The target is an NYN domain-containing protein from Rhodococcus.

Target sequence: MSEAQVAHRLRAAIVMDYQNIHLTAHDNFEAFGTPKHHSLIHPLAYARNVIDERNRRQRSGYPHADLVKMEVYRGQPVEEHEPKRYAYTQQELSRWTRDDRIDVIYRPLKYTIDRNSGVIRGIQEKGVDVLCALAVIRAVMNSNIDLVILATHDSDLDPCLEEAVQIGGTGTRVETTGWASSQIRTRQAPNVHGRKLWRTFLDEEAYRRCLDPDR

Starting minibinder: GFSSSSPFSRQDILDFLDAVEDFVEDQDLSPEEMKALLKIVRALLKAMRGASPSDLESIAESVRKASPAEFPPDPKFLQSFLDLFPDFFRRR

The two are predicted to dock like this:
Amino acid sequence: MSEAQVAHRLRAAIVMDYQNIHLTAHDNFEAFGTPKHHSLIHPLAYARNVIDERNRRQRSGYPHADLVKMEVYRGQPVEEHEPKRYAYTQQELSRWTRDDRIDVIYRPLKYTIDRNSGVIRGIQEKGVDVLCALAVIRAVMNSNIDLVILATHDSDLDPCLEEAVQIGGTGTRVETTGWASSQIRTRQAPNVHGRKLWRTFLDEEAYRRCLDPDR
Amino acid sequence: GFSSSSPFSRQDILDFLDAVEDFVEDQDLSPEEMKALLKIVRALLKAMRGASPSDLESIAESVRKASPAEFPPDPKFLQSFLDLFPDFFRRR
Repeated sequence: MSEAQVAHRLRAAIVMDYQNIHLTAHDNFEAFGTPKHHSLIHPLAYARNVIDERNRRQRSGYPHADLVKMEVYRGQPVEEHEPKRYAYTQQELSRWTRDDRIDVIYRPLKYTIDRNSGVIRGIQEKGVDVLCALAVIRAVMNSNIDLVILATHDSDLDPCLEEAVQIGGTGTRVETTGWASSQIRTRQAPNVHGRKLWRTFLDEEAYRRCLDPDR
Repeated sequence: GFSSSSPFSRQDILDFLDAVEDFVEDQDLSPEEMKALLKIVRALLKAMRGASPSDLESIAESVRKASPAEFPPDPKFLQSFLDLFPDFFRRR
């Protein structure tokens, strides 16, 4: 059998909405009242589990994938307002990006501050979902990427996924991933022209394998 | 892939994505404005790949049709966003 008869492997990029993935797992796999830091996910561990499960479950005859890039989008505390939380994110960044395939893209959190008292009234992550959509579009246009996997439970991105599929055409595939369990209402895969995109589901056992060991 | 009949190059698309990213960074958008932006981005991408008309009036109509009836895009928001790209769409 010639080497030409061996199945091709897809060069996969993962785009992760970190808070969406983290908090969905936290809310569904941890007991009520568990501190959020107990459920922090290590991006590389997550990526490995996504790729392994996608390859295990993909239809017979479809190519397997290898991770070549992961972009993790996350809101970051601003040092002026939250110095301890900011310092923790710098430590996380150092550990997570030891693998050069992992890139963490931080956007500063938005603070609502009472002008007279200086009291912080609210803290919000803003724009991360839009940046994830842009990242998927950029990835399908990258000639070094054969497969883009969007990790989120947010269905607001589905229209942009439709455009990503059209832009990618026959050259770059678009898939999604997220959590599933008996107690999570499983998000349906987005429909594009009457066909659902492939969605890789990770269960609680996979979640436990994805936990950041230094959390 | 891109339609070969599209008047927009791949670089035009990448430049557009950069402009959207800059807009998001520069603006303090509400959650509702972010949802509207996603619909606008989708409509513009569709026009830029040649799957729909690319004039400003047609794009505005497409965004309006895609928006929920109870949360229509603010006309001032749509116009301020489209003003970021006047040369991009006027040449078409």

All structures and effects on binding described here are a model's predictions, presumably reasonable but not measured.

Round 1 combines L14I, E25F, L38I and K46Q, and predicted affinity is lower. In the binder's first helix, Ile14 keeps contact with target Met141, but uncharged Phe25 gives up the salt bridge to target Arg107. In the second helix, Ile38 trades target Leu157 for Pro159, and Gln46 hydrogen-bonds to target Glu163. Binder Arg42 also loses its bridge to Glu163, so weaker charge pairing may contribute. The starting design remains the template.

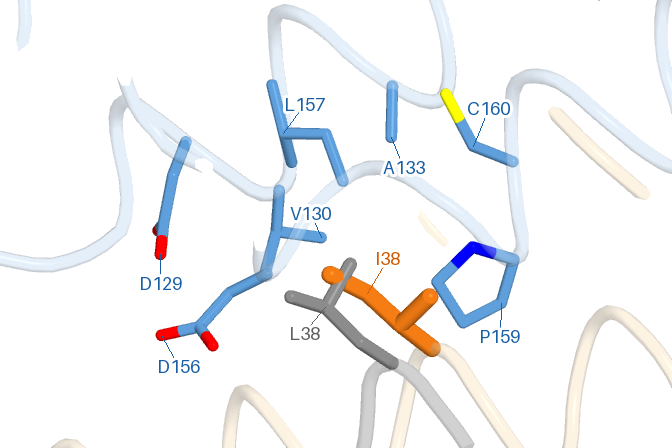
L38I near target Val130, Leu157 and Pro159, with the old side chain gray, the new one orange and target residues blue. The close-ups each come from a single predicted structure, whose polar contacts are dashed; the text goes by what most predictions agree on, which may be fewer bonds.

Round 2 tries L14K, L17Y, V24A and R49Q, which are predicted to be highly damaging. No reliable complex emerges. The first three substitutions alter a nonpolar stripe on the first helix that meets target Met141, Ile137 and Val130, while the fourth removes a second-helix salt bridge to target Glu163.

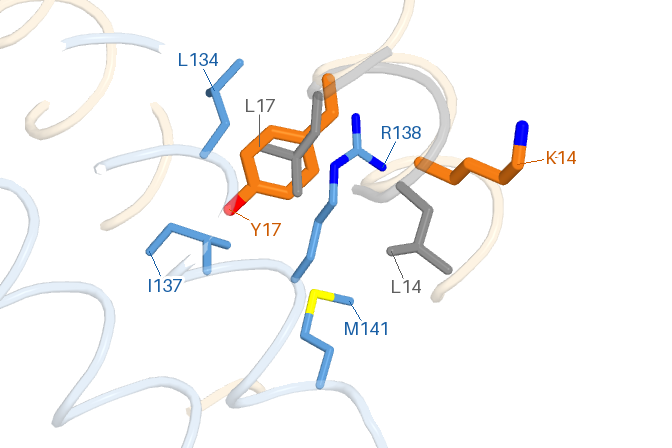
L17Y and L14K, overlaid on the earlier pose, near target Ile137, Arg138 and Met141.

In round 3, R10K and L45V are expected to hurt. In the first helix, Lys10 still lies against target Met141 but lacks arginine's hydrogen bond to its backbone. In the second, the shorter Val45 touches target Glu163 instead of Ile137. Either loss could matter.

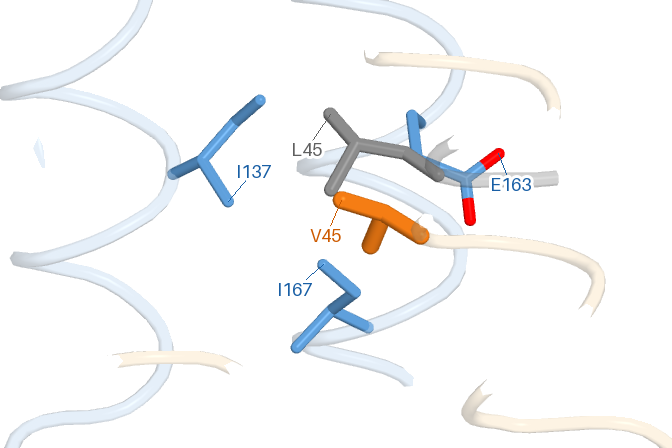
L45V near target Ile137, Glu163 and Ile167.

E25K and R49N, in round 4, are predicted to weaken binding greatly. Binder Lys25 makes a backbone hydrogen bond with target Arg107 but puts like charges together. Binder Asn49 loses the bridge to target Glu163 and only grazes Gln166 and Ile167. Both helices thus give up a complementary charge, a likely cause.

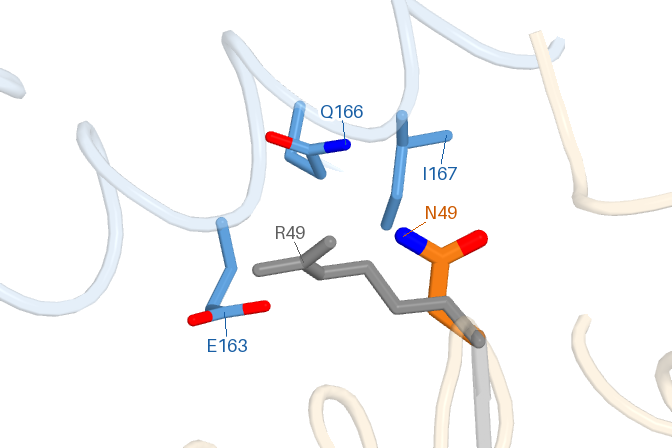
R49N near target Glu163, Gln166 and Ile167.

Round 5 introduces F2L, V24L, L29F and R49K, and predicted affinity is much lower. In the template, Phe2 of the N-terminal loop rests on target Ile167, Val24 meets target Val130, and Leu29, between the helices, makes a backbone hydrogen bond with target Lys126. Although Lys49 preserves the charge, the variant cannot be placed with confidence and the cause is unresolved.

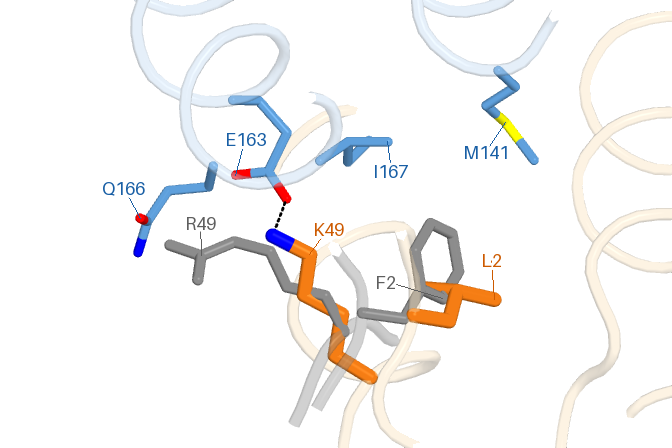
R49K and F2L near target Met141, Glu163, Gln166 and Ile167.

For round 6, F2W and L17W are predicted to be strongly deleterious. The modelled binding mode is uncertain. Binder Leu17 normally fits against target Ile137 and Arg138, and tryptophan may be too bulky there or at position 2.

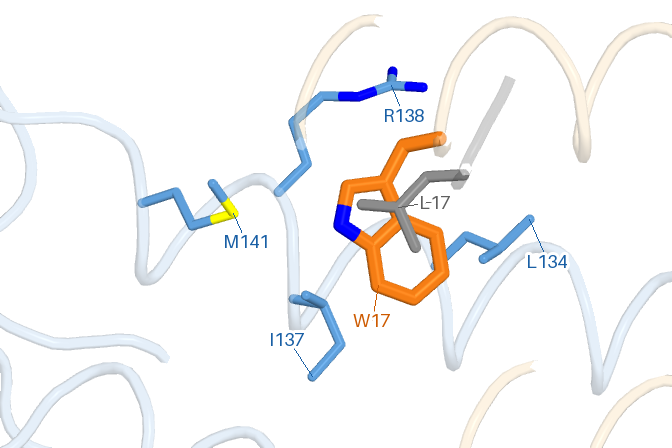
L17W near target Leu134, Ile137 and Arg138.

Round 7 brings R10Q, K35E, L38F and V41T, which are expected to hurt considerably. Binder Gln10 loses the hydrogen bond to target Met141. On the second helix, Glu35 loses lysine's faint contact with target Asp156, plausibly through repulsion, and Phe38 shifts from target Val130 and Leu157 to Ala133 and Cys160. Thr41, like valine, only brushes target Leu134.

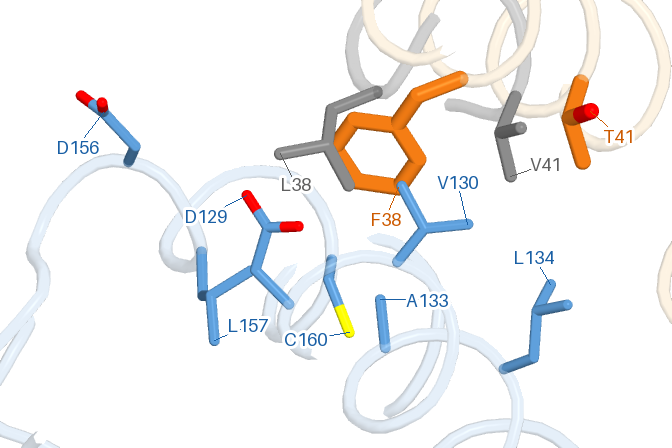
L38F and V41T near target Val130, Ala133, Leu134 and Cys160.

With L17F and D18I in round 8, predicted affinity is far lower. No dependable pose is found. Both first-helix positions face target Arg138, so the pair probably crowds that site while removing the salt bridge from binder Asp18.

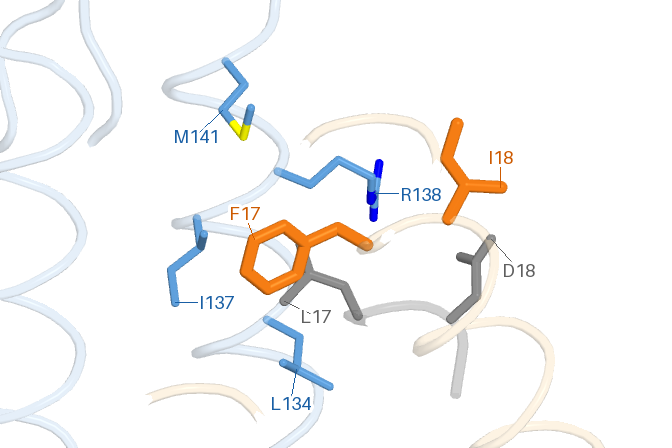
L17F and D18I near target Ile137 and Arg138.

Round 9 tests F2L, L17R, E21K and E25M, a set predicted to be severely damaging. The binder has no convincing placement. Its first helix loses the glutamates that pair with target Arg138 and Arg107 and gains positive charge, which probably repels those arginines.

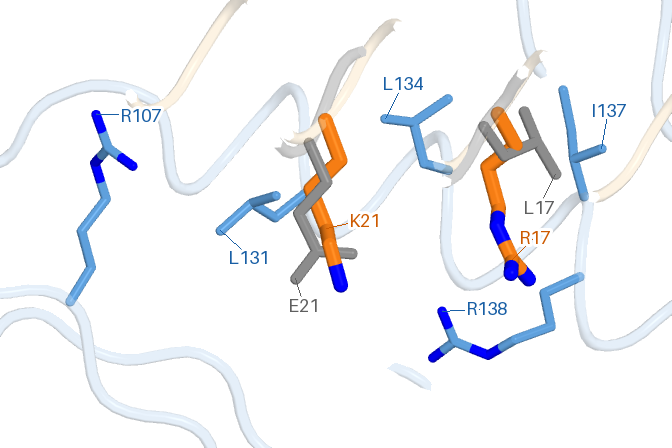
L17R and E21K near target Arg107, Leu131 and Arg138.

In round 10, E21I, K35L, L38V and L45K are predicted to weaken binding sharply. The complex is again uncertain. In the binder, Ile21 cannot pair with target Arg138, Val38 has less reach toward target Val130 and Leu157, and Lys45 brings charge to a position that faced nonpolar target Ile137. Any of these may contribute.

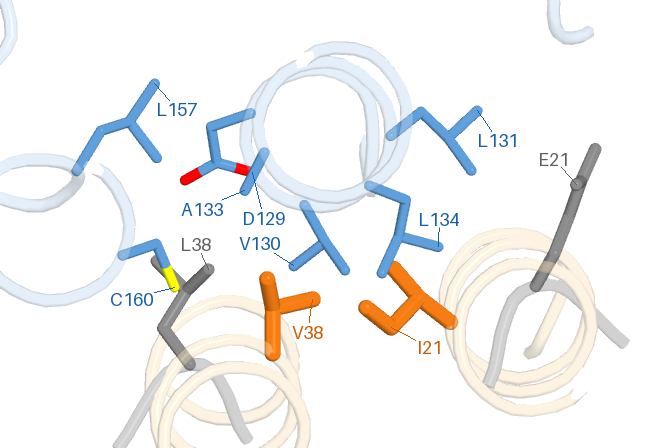
L38V and E21I, overlaid on the earlier pose, near target Val130, Leu131 and Leu157.

G1T and V20A, in round 11, are predicted to be neutral. Binder Thr1 keeps the backbone hydrogen bond to target Gln166 and adds another to Ile167, while Ala20 in the first helix still reaches target Leu134. Preserved contacts may explain the tolerance, and the template is unchanged.

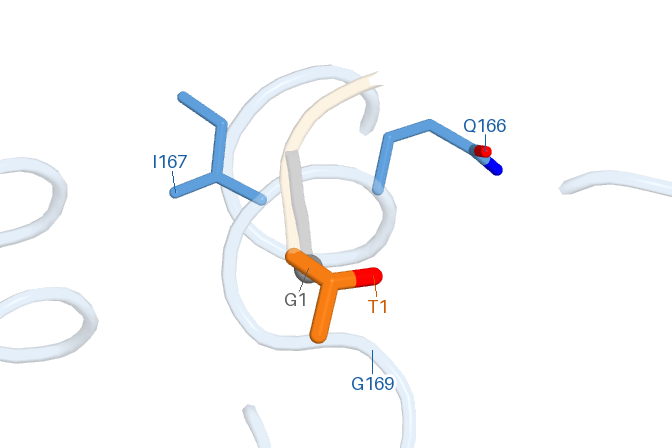
G1T near target Gln166, Ile167 and Gly169.

Round 12 applies F2Y, L17F, V20Y and K35A, and is expected to hurt badly. No trustworthy pose results. Aromatic rings at binder positions 17 and 20, a helical turn apart, may not fit against target Leu134 and Ile137, though neither is tested alone.

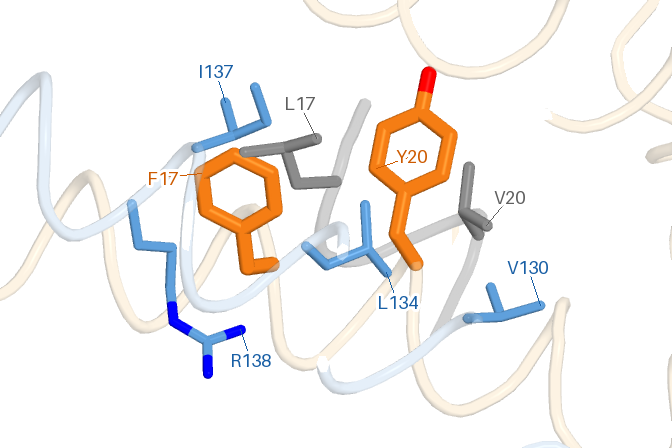
L17F and V20Y near target Leu134, Ile137 and Arg138.

In round 13, D18E and L29P are predicted to be markedly deleterious. Binder Glu18 keeps its charge yet loses the bridge to target Arg138, suggesting that side-chain length matters. Pro29, which has no amide hydrogen and stiffens the binder loop, loses the backbone hydrogen bond with target Lys126.

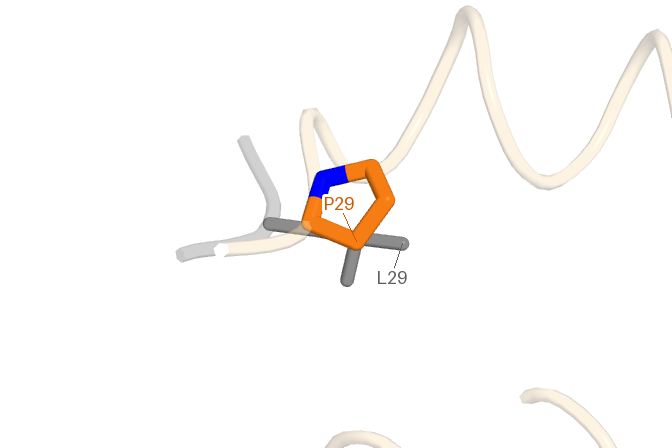
L29P, with no target residue near enough to be drawn.

Round 14 pairs R10A with L17W, and predicted affinity is much lower. The binder shifts, with Trp17 lying on target Leu134 and Arg138 rather than Ile137. Binder Ala10, Ile13 and Leu14 all lose target Met141, consistent with a large ring displacing the helix, a lost arginine anchor, or both.

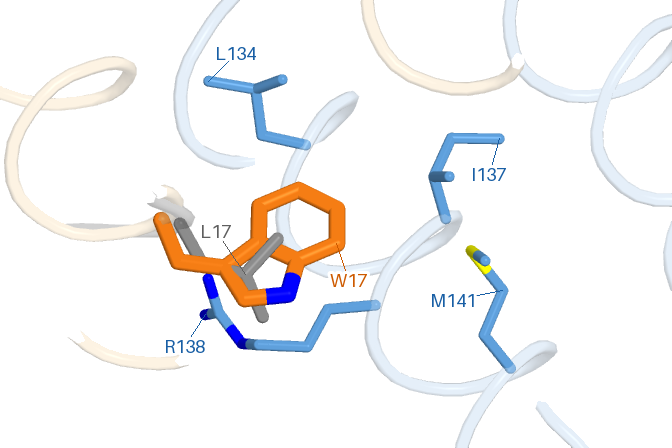
L17W near target Leu134, Ile137, Arg138 and Met141, with the old binder overlaid on the new pose.

Round 15 combines I13V, M34R, R42A and L45V, and is predicted to strengthen binding. Binder Val13 stays on target Met141. In the second helix, Arg34 keeps methionine's contact with target Val130 and adds a salt bridge to Asp129. Ala42 gives up bridges to target Glu162 and Glu163 but sits against Pro159 and Cys160, while Val45 makes only glancing contacts. The new charge pair and a closer fit at position 42 are plausible reasons, though neither is isolated. L45V also appears in round 3, so it does not decide the outcome alone. This variant becomes the template.

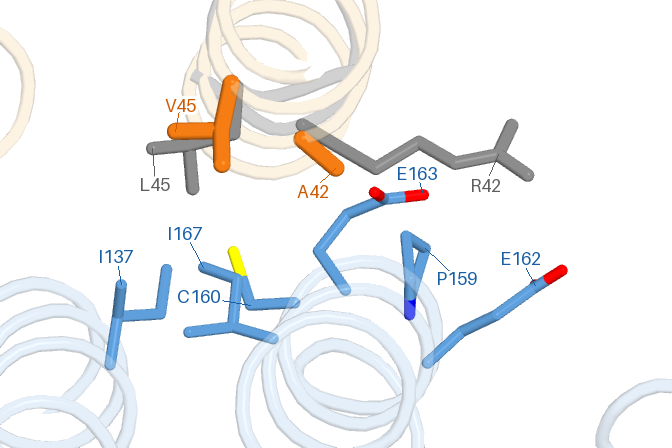
R42A and L45V near target Pro159, Cys160 and Glu163.

K39V and K46A, in round 16, are predicted to be tolerated, with no clear gain. On the second helix, Val39 skims target Pro159 as lysine did, and Ala46 replaces packing on target Glu163 with a backbone hydrogen bond. Neither lysine formed a salt bridge with the target, which may make them dispensable. The round 15 template stays.

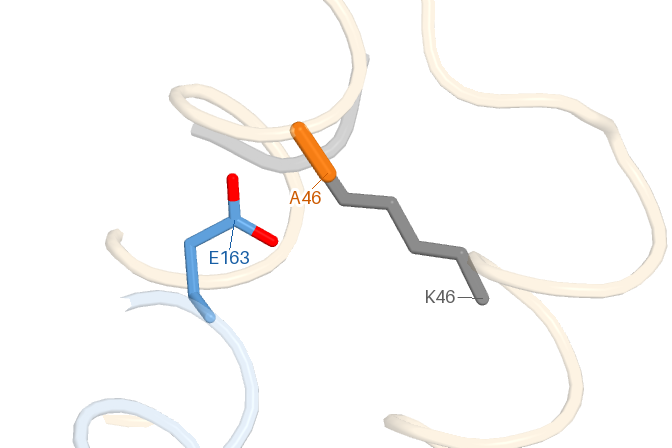
K46A near target Glu163.

Round 17 introduces V13Y and P68I, and predicted affinity is higher. Binder Tyr13 offers target Met141 an aromatic ring, a good partner for methionine. Binder Phe2 now joins it there, and Arg10 regains the hydrogen bond to the Met141 backbone lost in round 15. Ile68 in the third helix, like proline, has no stable target contact, but an indirect effect is possible. Both substitutions enter the template.

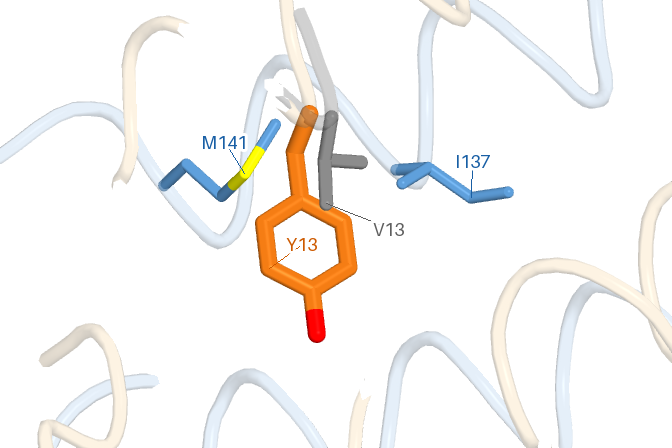
V13Y near target Ile137 and Met141.

In round 18, R10N, L14H, L17T and E25L are predicted to be very damaging. Binder Asn10 loses the hydrogen bond to target Met141, and His14 moves from Met141 to Arg138. Thr17 hydrogen-bonds to target Arg138 but leaves Ile137. Binder Leu25 and Asp18 lack the bridges to target Arg107 and Arg138, respectively. The new hydrogen bond apparently cannot offset the lost packing and charge pairs.

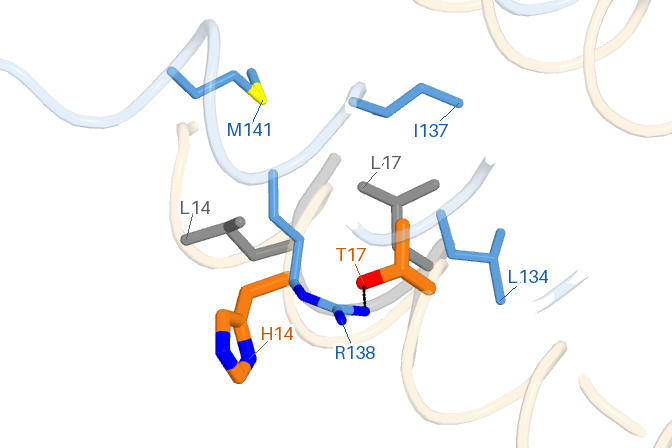
L17T and L14H near target Leu134, Ile137, Arg138 and Met141.

The best design is the round 17 template, with predicted affinity far higher than at the start and a confidently modelled interface. Relative to the start, it carries I13Y, M34R, R42A, L45V and P68I.

Final sequence: GFSSSSPFSRQDYLDFLDAVEDFVEDQDLSPEERKALLKIVAALVKAMRGASPSDLESIAESVRKASIAEFPPDPKFLQSFLDLFPDFFRRR

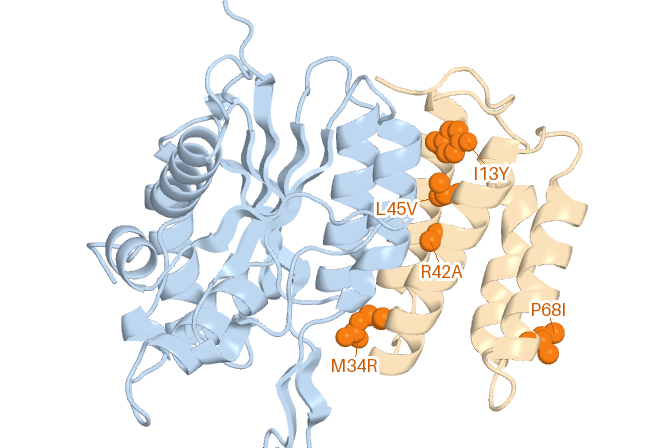
The final complex, with the target pale blue, the binder pale orange and substituted side chains as orange spheres.

The predictions favor two binder helices that cover the target's nonpolar surface and match the charges around it, although every substitution is judged in combination. On the first helix, they favor Arg10, Tyr13 and Leu14 around target Met141, helped by loop residue Phe2. Leu17 suits target Ile137, and small nonpolar residues at 20 and 24 suit target Leu134 and Val130. Acidic Asp18, Glu21 and Glu25 complement target Arg138 and Arg107.

On the second helix, the predictions favor Arg34, Lys35 and Arg49 opposite target Asp129, Asp156 and Glu163, with Leu38 on target Val130 and a small residue at 42 against target Pro159 and Cys160. Binder positions 1, 39 and 46 appear permissive. The changes to avoid are aromatic or polar residues at 17, positive charge facing the target's arginines, proline at 29, and replacement of binder Arg10, Leu38, Arg49 or the three acidic residues.